Scientist: The target is the ATPase component of an ABC-type metal ion transport system from Chamaesiphon, possibly a single domain of it.

Target sequence: MPDLSLNESPIKVLTSIDINIPQQLHQEPVLAKLIGNYHLVVNFQAAILDRKATGGGWFNLNLEGHPQNIETALTYLQELGVEVFDRGSVPLVFANID

Starting minibinder: DLYELDDEEEYKQGLERVYIQIFPESDEEEFTIDFDHENNRVVIKSPNGKIIEFNYEIKKIGGKTYLYMLSEDGSNVIIIILD

Backbone model:
């Protein structure tokens, strides 16, 4: 259970990542778990898939949430075998998010 | 160079992979995917009643054929490589 002392950082961030979900994870609902298990808002911008898309595909994602939750989520992805390219974070108030 | 959509089952498989990734699971029913070929639209309904509509077009770039799906508000794109 990755809920520790952070609870509620007063500053949420928007973190942009690119991920490749490899074919052996084709039955794993990776993005849905990011939302449900790590308390993130996940917005995908693009998905690029082979038409036989059995799990191999690229996703451009924006993750919104507290930094501790995002860090824990990125660790989960890496441990699962998902390639992750972190393109940086900004405070969510500057992203004009609601 | 409009591509025929007679391989809809393969398109639906690709879209299912995206939908498993972007929609919360519902215990009641699976999402549904409907193609409206007259208007080049795809309507996708999630199990919790959310409806997302895409305008689609077939693009040929560099000898490859792609199904481009752009959401109504232009904020999301799904690209399926057809060949």
């Amino acid at each position: 259970m990755p809920d520790l002392s952070l609870n509620e950082s007063p500053i949420k961030v928007l973190t942009s990542i690119d991920i490749n979900i490899p074919q052996q994870l084709h039955q794993e609902p990776v993005l849905a778990k990011l939302i449900g298990n790590y308390h993130l808002v996940v917005n995908f911008q693009a998905a690029i898939l082979d038409r036989k898309a059995t799990g191999g595909g690229w996703f451009n994602l924006n993750l919104e949430g507290h930094p501790q939750n995002i860090e824990t989520a990125l660790t989960y992805l890496q441990e699962l075998g998902v390639e992750v390219f972190d393109r940086g974070s900004v405070p969510l108030v500057f992203a004009n998010i609601d | 160079d409009l591509y025929e959509l007679d391989d809809e089952e393969e398109y639906k498989q690709g879209l299912e992979r995206v939908y498993i990734q972007i929609f919360p699971e519902s215990d009641e029913e699976e999402f549904t995917i409907d193609f409206d070929h007259e208007n080049n639209r795809v309507v996708i309904k999630s199990p919790n009643g959310k409806i997302i509509e895409f305008n689609y077009e077939i693009k040929k770039i560099g000898g490859k054929t792609y199904l481009y799906m752009l959401s109504e508000d232009g904020s999301n794109v799904i690209i399926i490589i057809l060949d």

Colleague: Every structure and binding effect we discuss is computed rather than measured.

Scientist: The first step makes the binder replacements R17F and K59R. Helical R17 rests against target A53, while K59 has no lasting contact. What is the expected effect on binding?

Colleague: It is expected to enhance binding greatly, and this becomes the baseline. F17 nestles among target I21, P22, Q23, H26, L49, A53, G56, G57 and F59. The ring probably fills a largely nonpolar pocket that suits arginine poorly. R59 stays off the interface, though its effect isn't isolated.

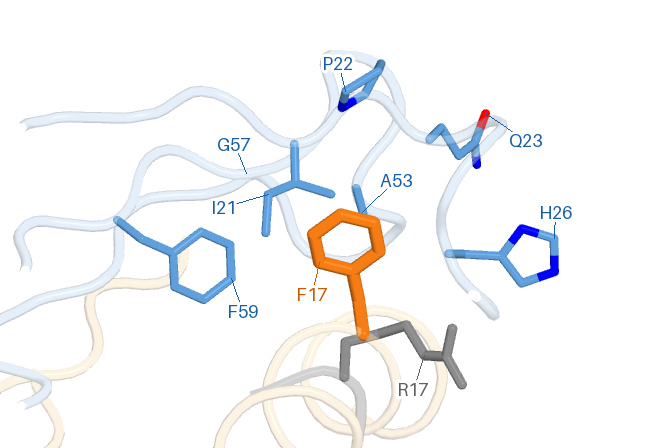
R17F near target I21, H26, A53 and F59, with the old side chain gray, the new one orange and target residues blue. Throughout, dashed lines are the polar contacts of just the one model drawn; the text follows the consensus of the predictions, so the two can differ.

Scientist: Next come Y11Q and F17Y. Y11 leans on target R51, and F17 occupies that pocket. Does the variant keep, gain or lose binding?

Colleague: It is likely to lose a great deal. Q11 leaves R51, and Y17 retains only target H26, L49 and F59. The pocket may accommodate a hydroxyl poorly, but either replacement could be responsible.

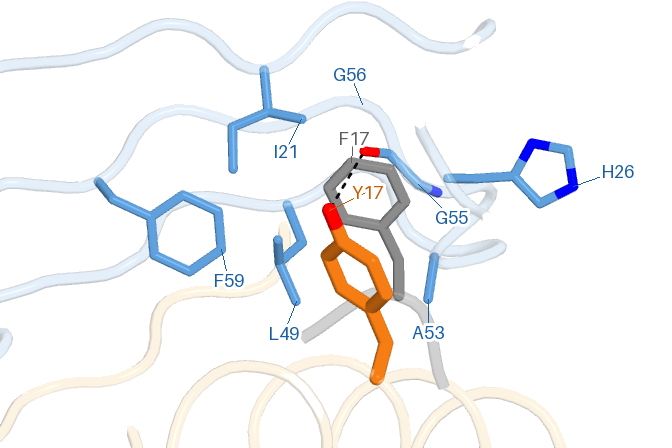
F17Y with target H26, L49 and F59.

Scientist: In the binder's last strand, V77 pairs with the backbone of target Q45 and A47, and I78 touches target F44. Do V77T and I78M weaken binding?

Colleague: Yes, in the prediction they do. T77 preserves the pairing, but M78 loses F44 and only grazes target A47 and L49. Branched, nonpolar side chains may suit this strand better.

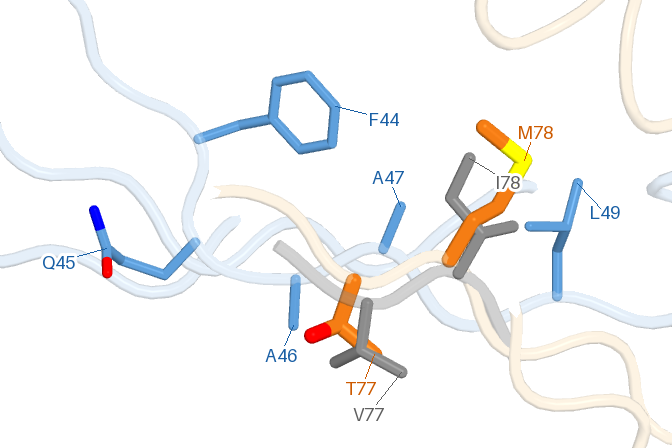
V77T and I78M beside target F44 through A47 and L49.

Scientist: What should we expect from N76L and L82D? N76 touches target F44 and hydrogen-bonds to its backbone, while L82's backbone bonds to target R51.

Colleague: They are expected to enhance binding, and both enter the baseline. D82 has no stable contact. L76 takes over the pairing with target Q45 and A47, and binder S75 and V77 now meet F44. The strand has slipped by one residue, perhaps into a better fit.

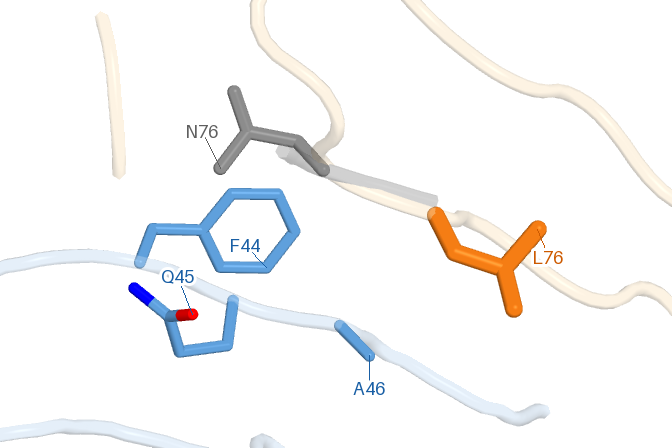
N76L with target F44, Q45 and A46.

Scientist: Now E10R and D82S. E10 forms a salt bridge with target R51, while D82 is free. Is binding kept, gained or lost?

Colleague: Some is likely to be lost. S82 remains uninvolved, but R10 puts a positive charge beside R51. Trading attraction for repulsion is the probable cause.

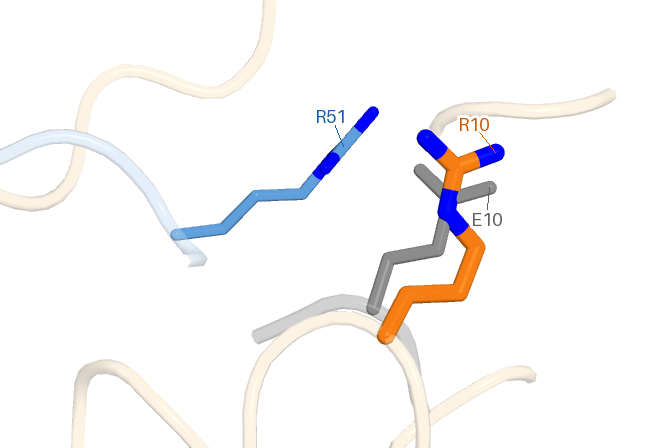
E10R beside target R51.

Scientist: Q13 lies against target K52 and bonds to its backbone, and V18 touches target L49 and F59. Do Q13Y and V18K weaken binding?

Colleague: Yes, the predicted loss is large. No reliable bound arrangement emerges, so new contacts can't be read. Lysine would bring charge into a greasy patch, and tyrosine may forfeit glutamine's hydrogen bond.

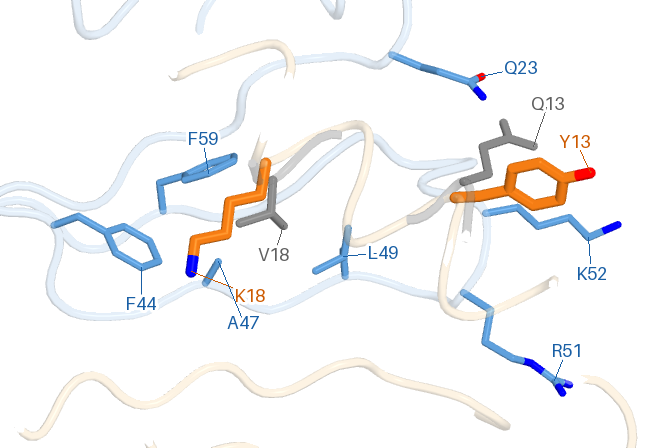
Q13Y and V18K, laid onto the earlier pose, near target L49, K52 and F59.

Scientist: How are Q21G and I80Y expected to affect binding? Q21 touches target I21, L31 and F59 and bonds to the backbone of E28, V30 and L31. I80 lies along target I48, L49 and D50.

Colleague: They are expected to diminish it sharply, leaving the binder's placement uncertain. Glycine removes the bonding side chain and can loosen a helix, while tyrosine may be too bulky for the strand site.

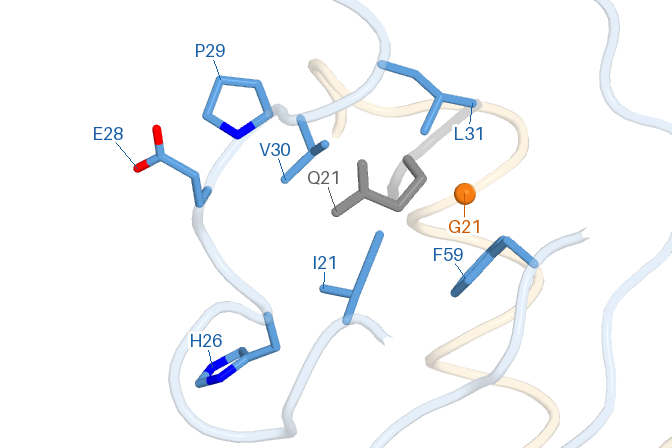
Q21G, laid onto the earlier pose, with target I21, E28, V30, L31 and F59.

Scientist: The next step is D6E with V77S. D6 has no regular partner, and V77 touches target F44. Does this keep, gain or lose binding?

Colleague: It is likely to lose binding. E6 stays clear, while S77 pairs with target Q45 and A47, returning the strand to its earlier alignment. Serine may be too small and polar to hold the place against F44.

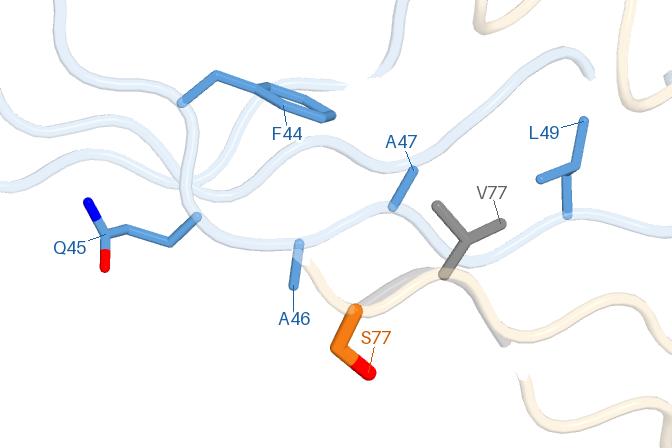
V77S with target F44, Q45, A46 and A47.

Scientist: I78 pairs with target A47 and L49 and touches I48, which I80 also covers. Do I78Y and I80L weaken binding?

Colleague: Yes, by prediction. Y78 keeps the old contacts. L80 retains its backbone bond to target L49 and touches D50, but stops packing against I48 and L49. Isoleucine's shape and preference for strands probably matter.

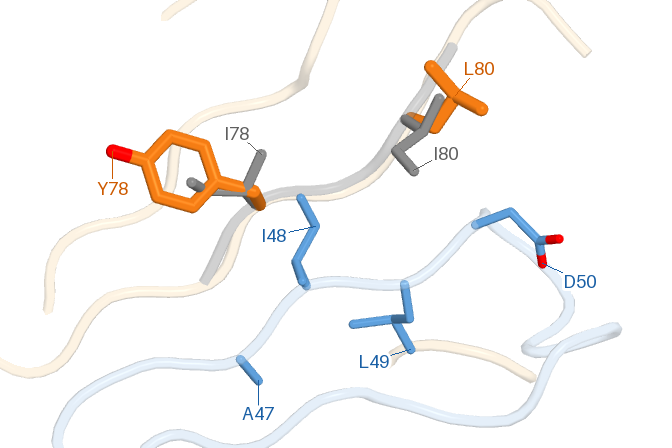
I78Y and I80L along target A47 through D50.

Scientist: What is expected of Q21N and I80F? Q21 holds the target backbone around E28, and I80 spans target I48 to D50.

Colleague: They are expected to diminish binding greatly. N21 touches target L31 and F59 but makes no hydrogen bonds, probably because it is too short. F80 touches only L49 and loses its backbone pairing. Both could contribute.

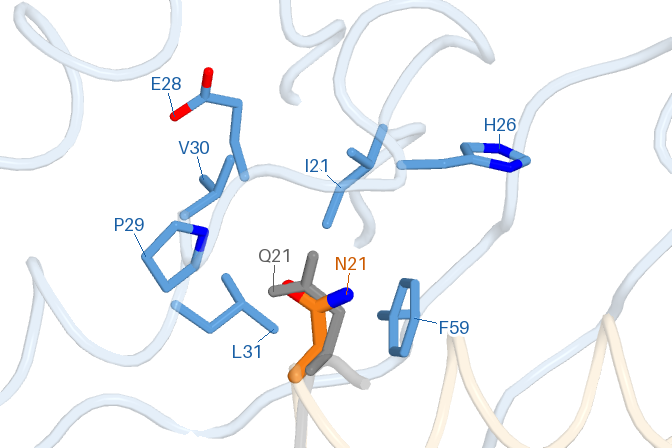
Q21N with target E28, V30, L31 and F59.

Scientist: Then E10W and D83W. E10 has its salt bridge to target R51, which the terminal D83 just brushes. Is binding kept, gained or lost?

Colleague: Much is likely to be lost, and no dependable complex is modelled. Removing both acids near R51 while adding bulky rings plausibly explains it.

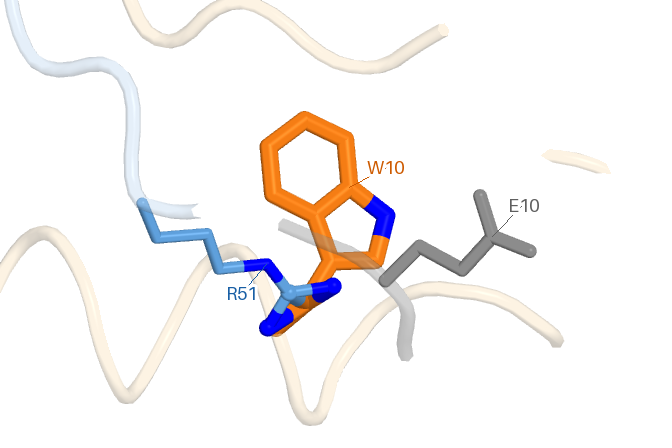
E10W beside target R51.

Scientist: Do Q13F and Q21L weaken binding? Q13 bonds to the backbone of target K52, and Q21 to that of E28, V30 and L31.

Colleague: Yes, severely in the prediction. F13 finds no steady partner, L21 moves to target I35, V42, F44 and L61, and binder F17 loses part of its pocket. Without those amide anchors, the helix apparently settles differently.

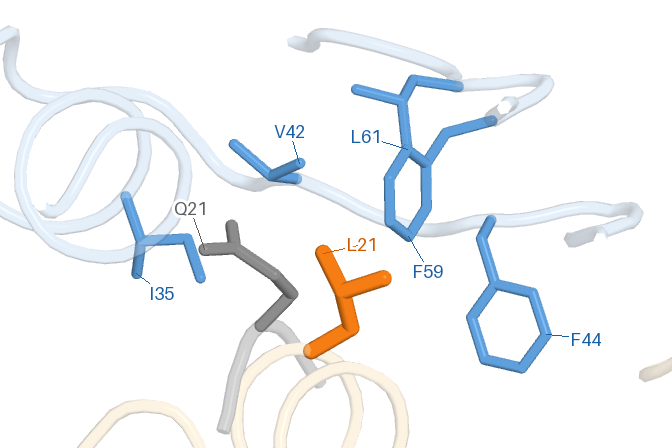
Q21L with target I35, V42, F44 and L61, the old binder laid onto the new pose.

Scientist: I20 grazes target H26 and Q27, and loop residue P24 grazes target P29 and A32. What is the expected effect of I20T and P24A?

Colleague: They are expected to enhance binding, giving a new baseline. T20 settles against Q27, while A24 remains peripheral. Binder I22 gains target L31, and Q21's bonds rearrange, now reaching target L25. A smaller, polar residue or a more flexible loop may let the helix sit better.

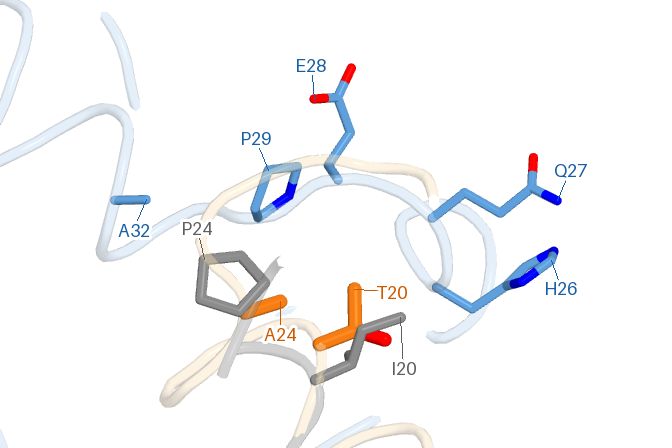
I20T and P24A near target H26, Q27, P29 and A32.

Scientist: Now Y11F with Q21L. Y11 touches target R51, and Q21's side chain bonds to the backbone of target L25 and E28. Does the variant keep, gain or lose binding?

Colleague: It is likely to lose binding. F11 still touches R51. This time L21 stays near target I21 and F59 and makes backbone bonds to V30 and L31, but its side chain cannot hydrogen-bond. That again suggests glutamine's amide matters.

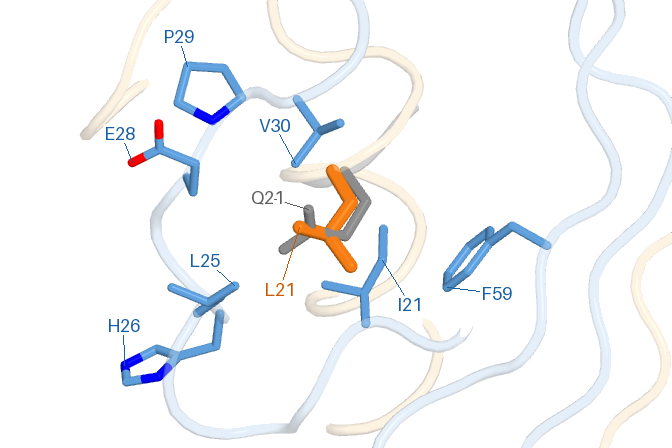
Q21L among target I21, L25, E28, V30 and F59.

Scientist: E25 skims target A32, and I79 touches target L49 and R51. Do E25K and I79L weaken binding?

Colleague: Yes, they are predicted to. K25 has no lasting contact, and L79 keeps the same partners, so local contacts explain little. Elsewhere, Q13 loses its bond to target K52 and F17 slips from target P22 and Q23, suggesting a shifted helix.

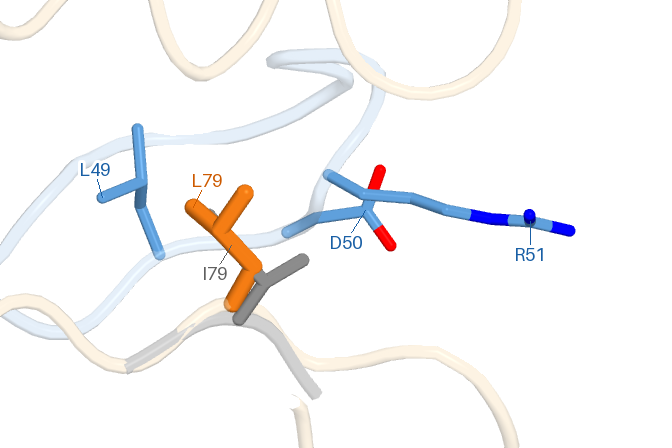
I79L with target L49, D50 and R51.

Scientist: What about L76H and I79W? L76 pairs with target Q45 and A47, and I79 rests on target L49 and R51.

Colleague: They are expected to diminish binding substantially. Both keep those contacts, and H76 adds target A46. However, binder Q13 and G14 release target K52 and R51. The larger tryptophan may displace the helix, though histidine could contribute.

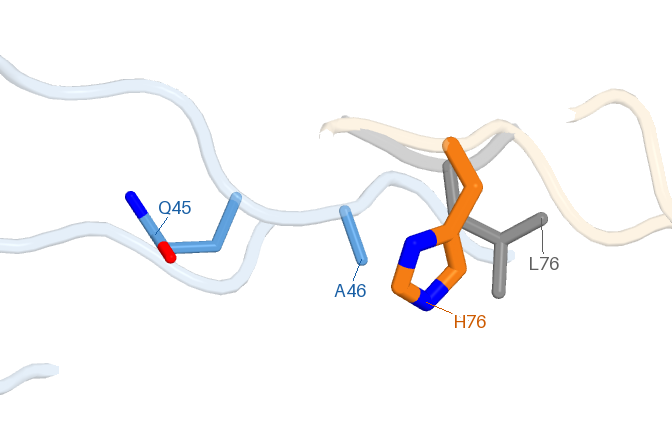
L76H with target Q45 and A46.

Scientist: Take F31I and I81V. Loop residue F31 has no persistent target contact, and I81's backbone bonds to target R51. Is binding kept, gained or lost?

Colleague: The variant is likely to gain binding and becomes the baseline. I31 stays away, V81 keeps the bond, and binder S75 now touches target Q45. These small differences don't clearly explain the gain.

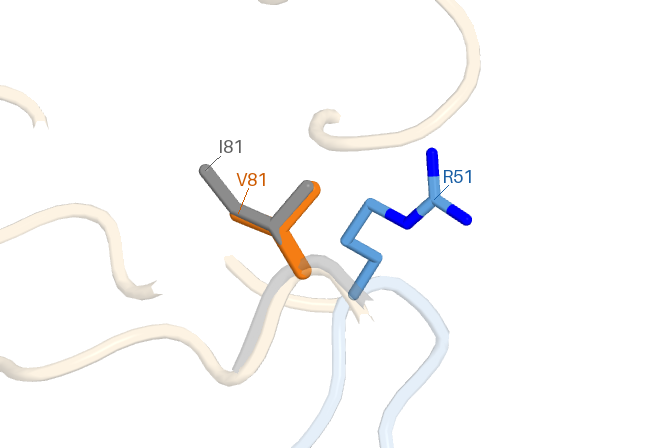
I81V beside target R51.

Scientist: Which design is best overall?

Colleague: That one, combining R17F, K59R, N76L, L82D, I20T, P24A, F31I and I81V. It is predicted to bind far better than the start, with a confidently modelled interface.

Final sequence: DLYELDDEEEYKQGLEFVYTQIFAESDEEEITIDFDHENNRVVIKSPNGKIIEFNYEIRKIGGKTYLYMLSEDGSLVIIIVDD

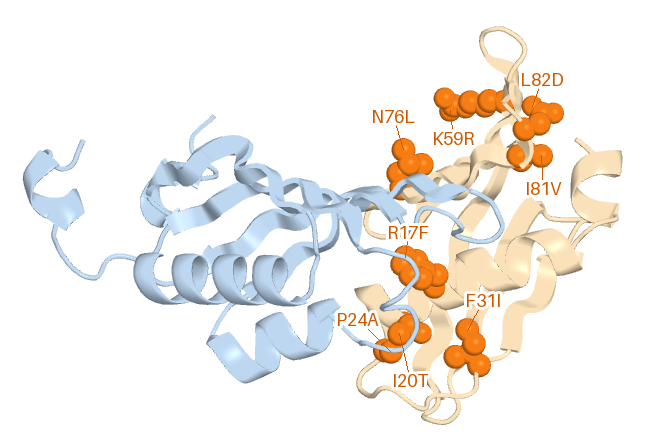
The final complex, with the target pale blue, the binder pale orange and side chains that differ from the start as orange spheres.

Scientist: What does this target want from a binder?

Colleague: The predictions favor a helix and a strand working together, although paired replacements leave individual preferences tentative. On the helix, they favor phenylalanine at 17 in the pocket by target I21, H26 and F59, and glutamines at 13 and 21 to bond with target backbone. Position 10 suits an acid near target R51 and K52, the latter being its final salt-bridge partner. Nonpolar V18 and I22 cover target L49, L31 and F44, and threonine suits the rim at 20.

On the strand, they favor L76, I78 and I80 pairing along target Q45 to L49, with V77 against target F44 and I79 against L49 and R51. They disfavor positive charge at 10 or 18, tyrosine at 17, replacing either glutamine, small polar residues at 77, and leucine or aromatic rings at 79 and 80.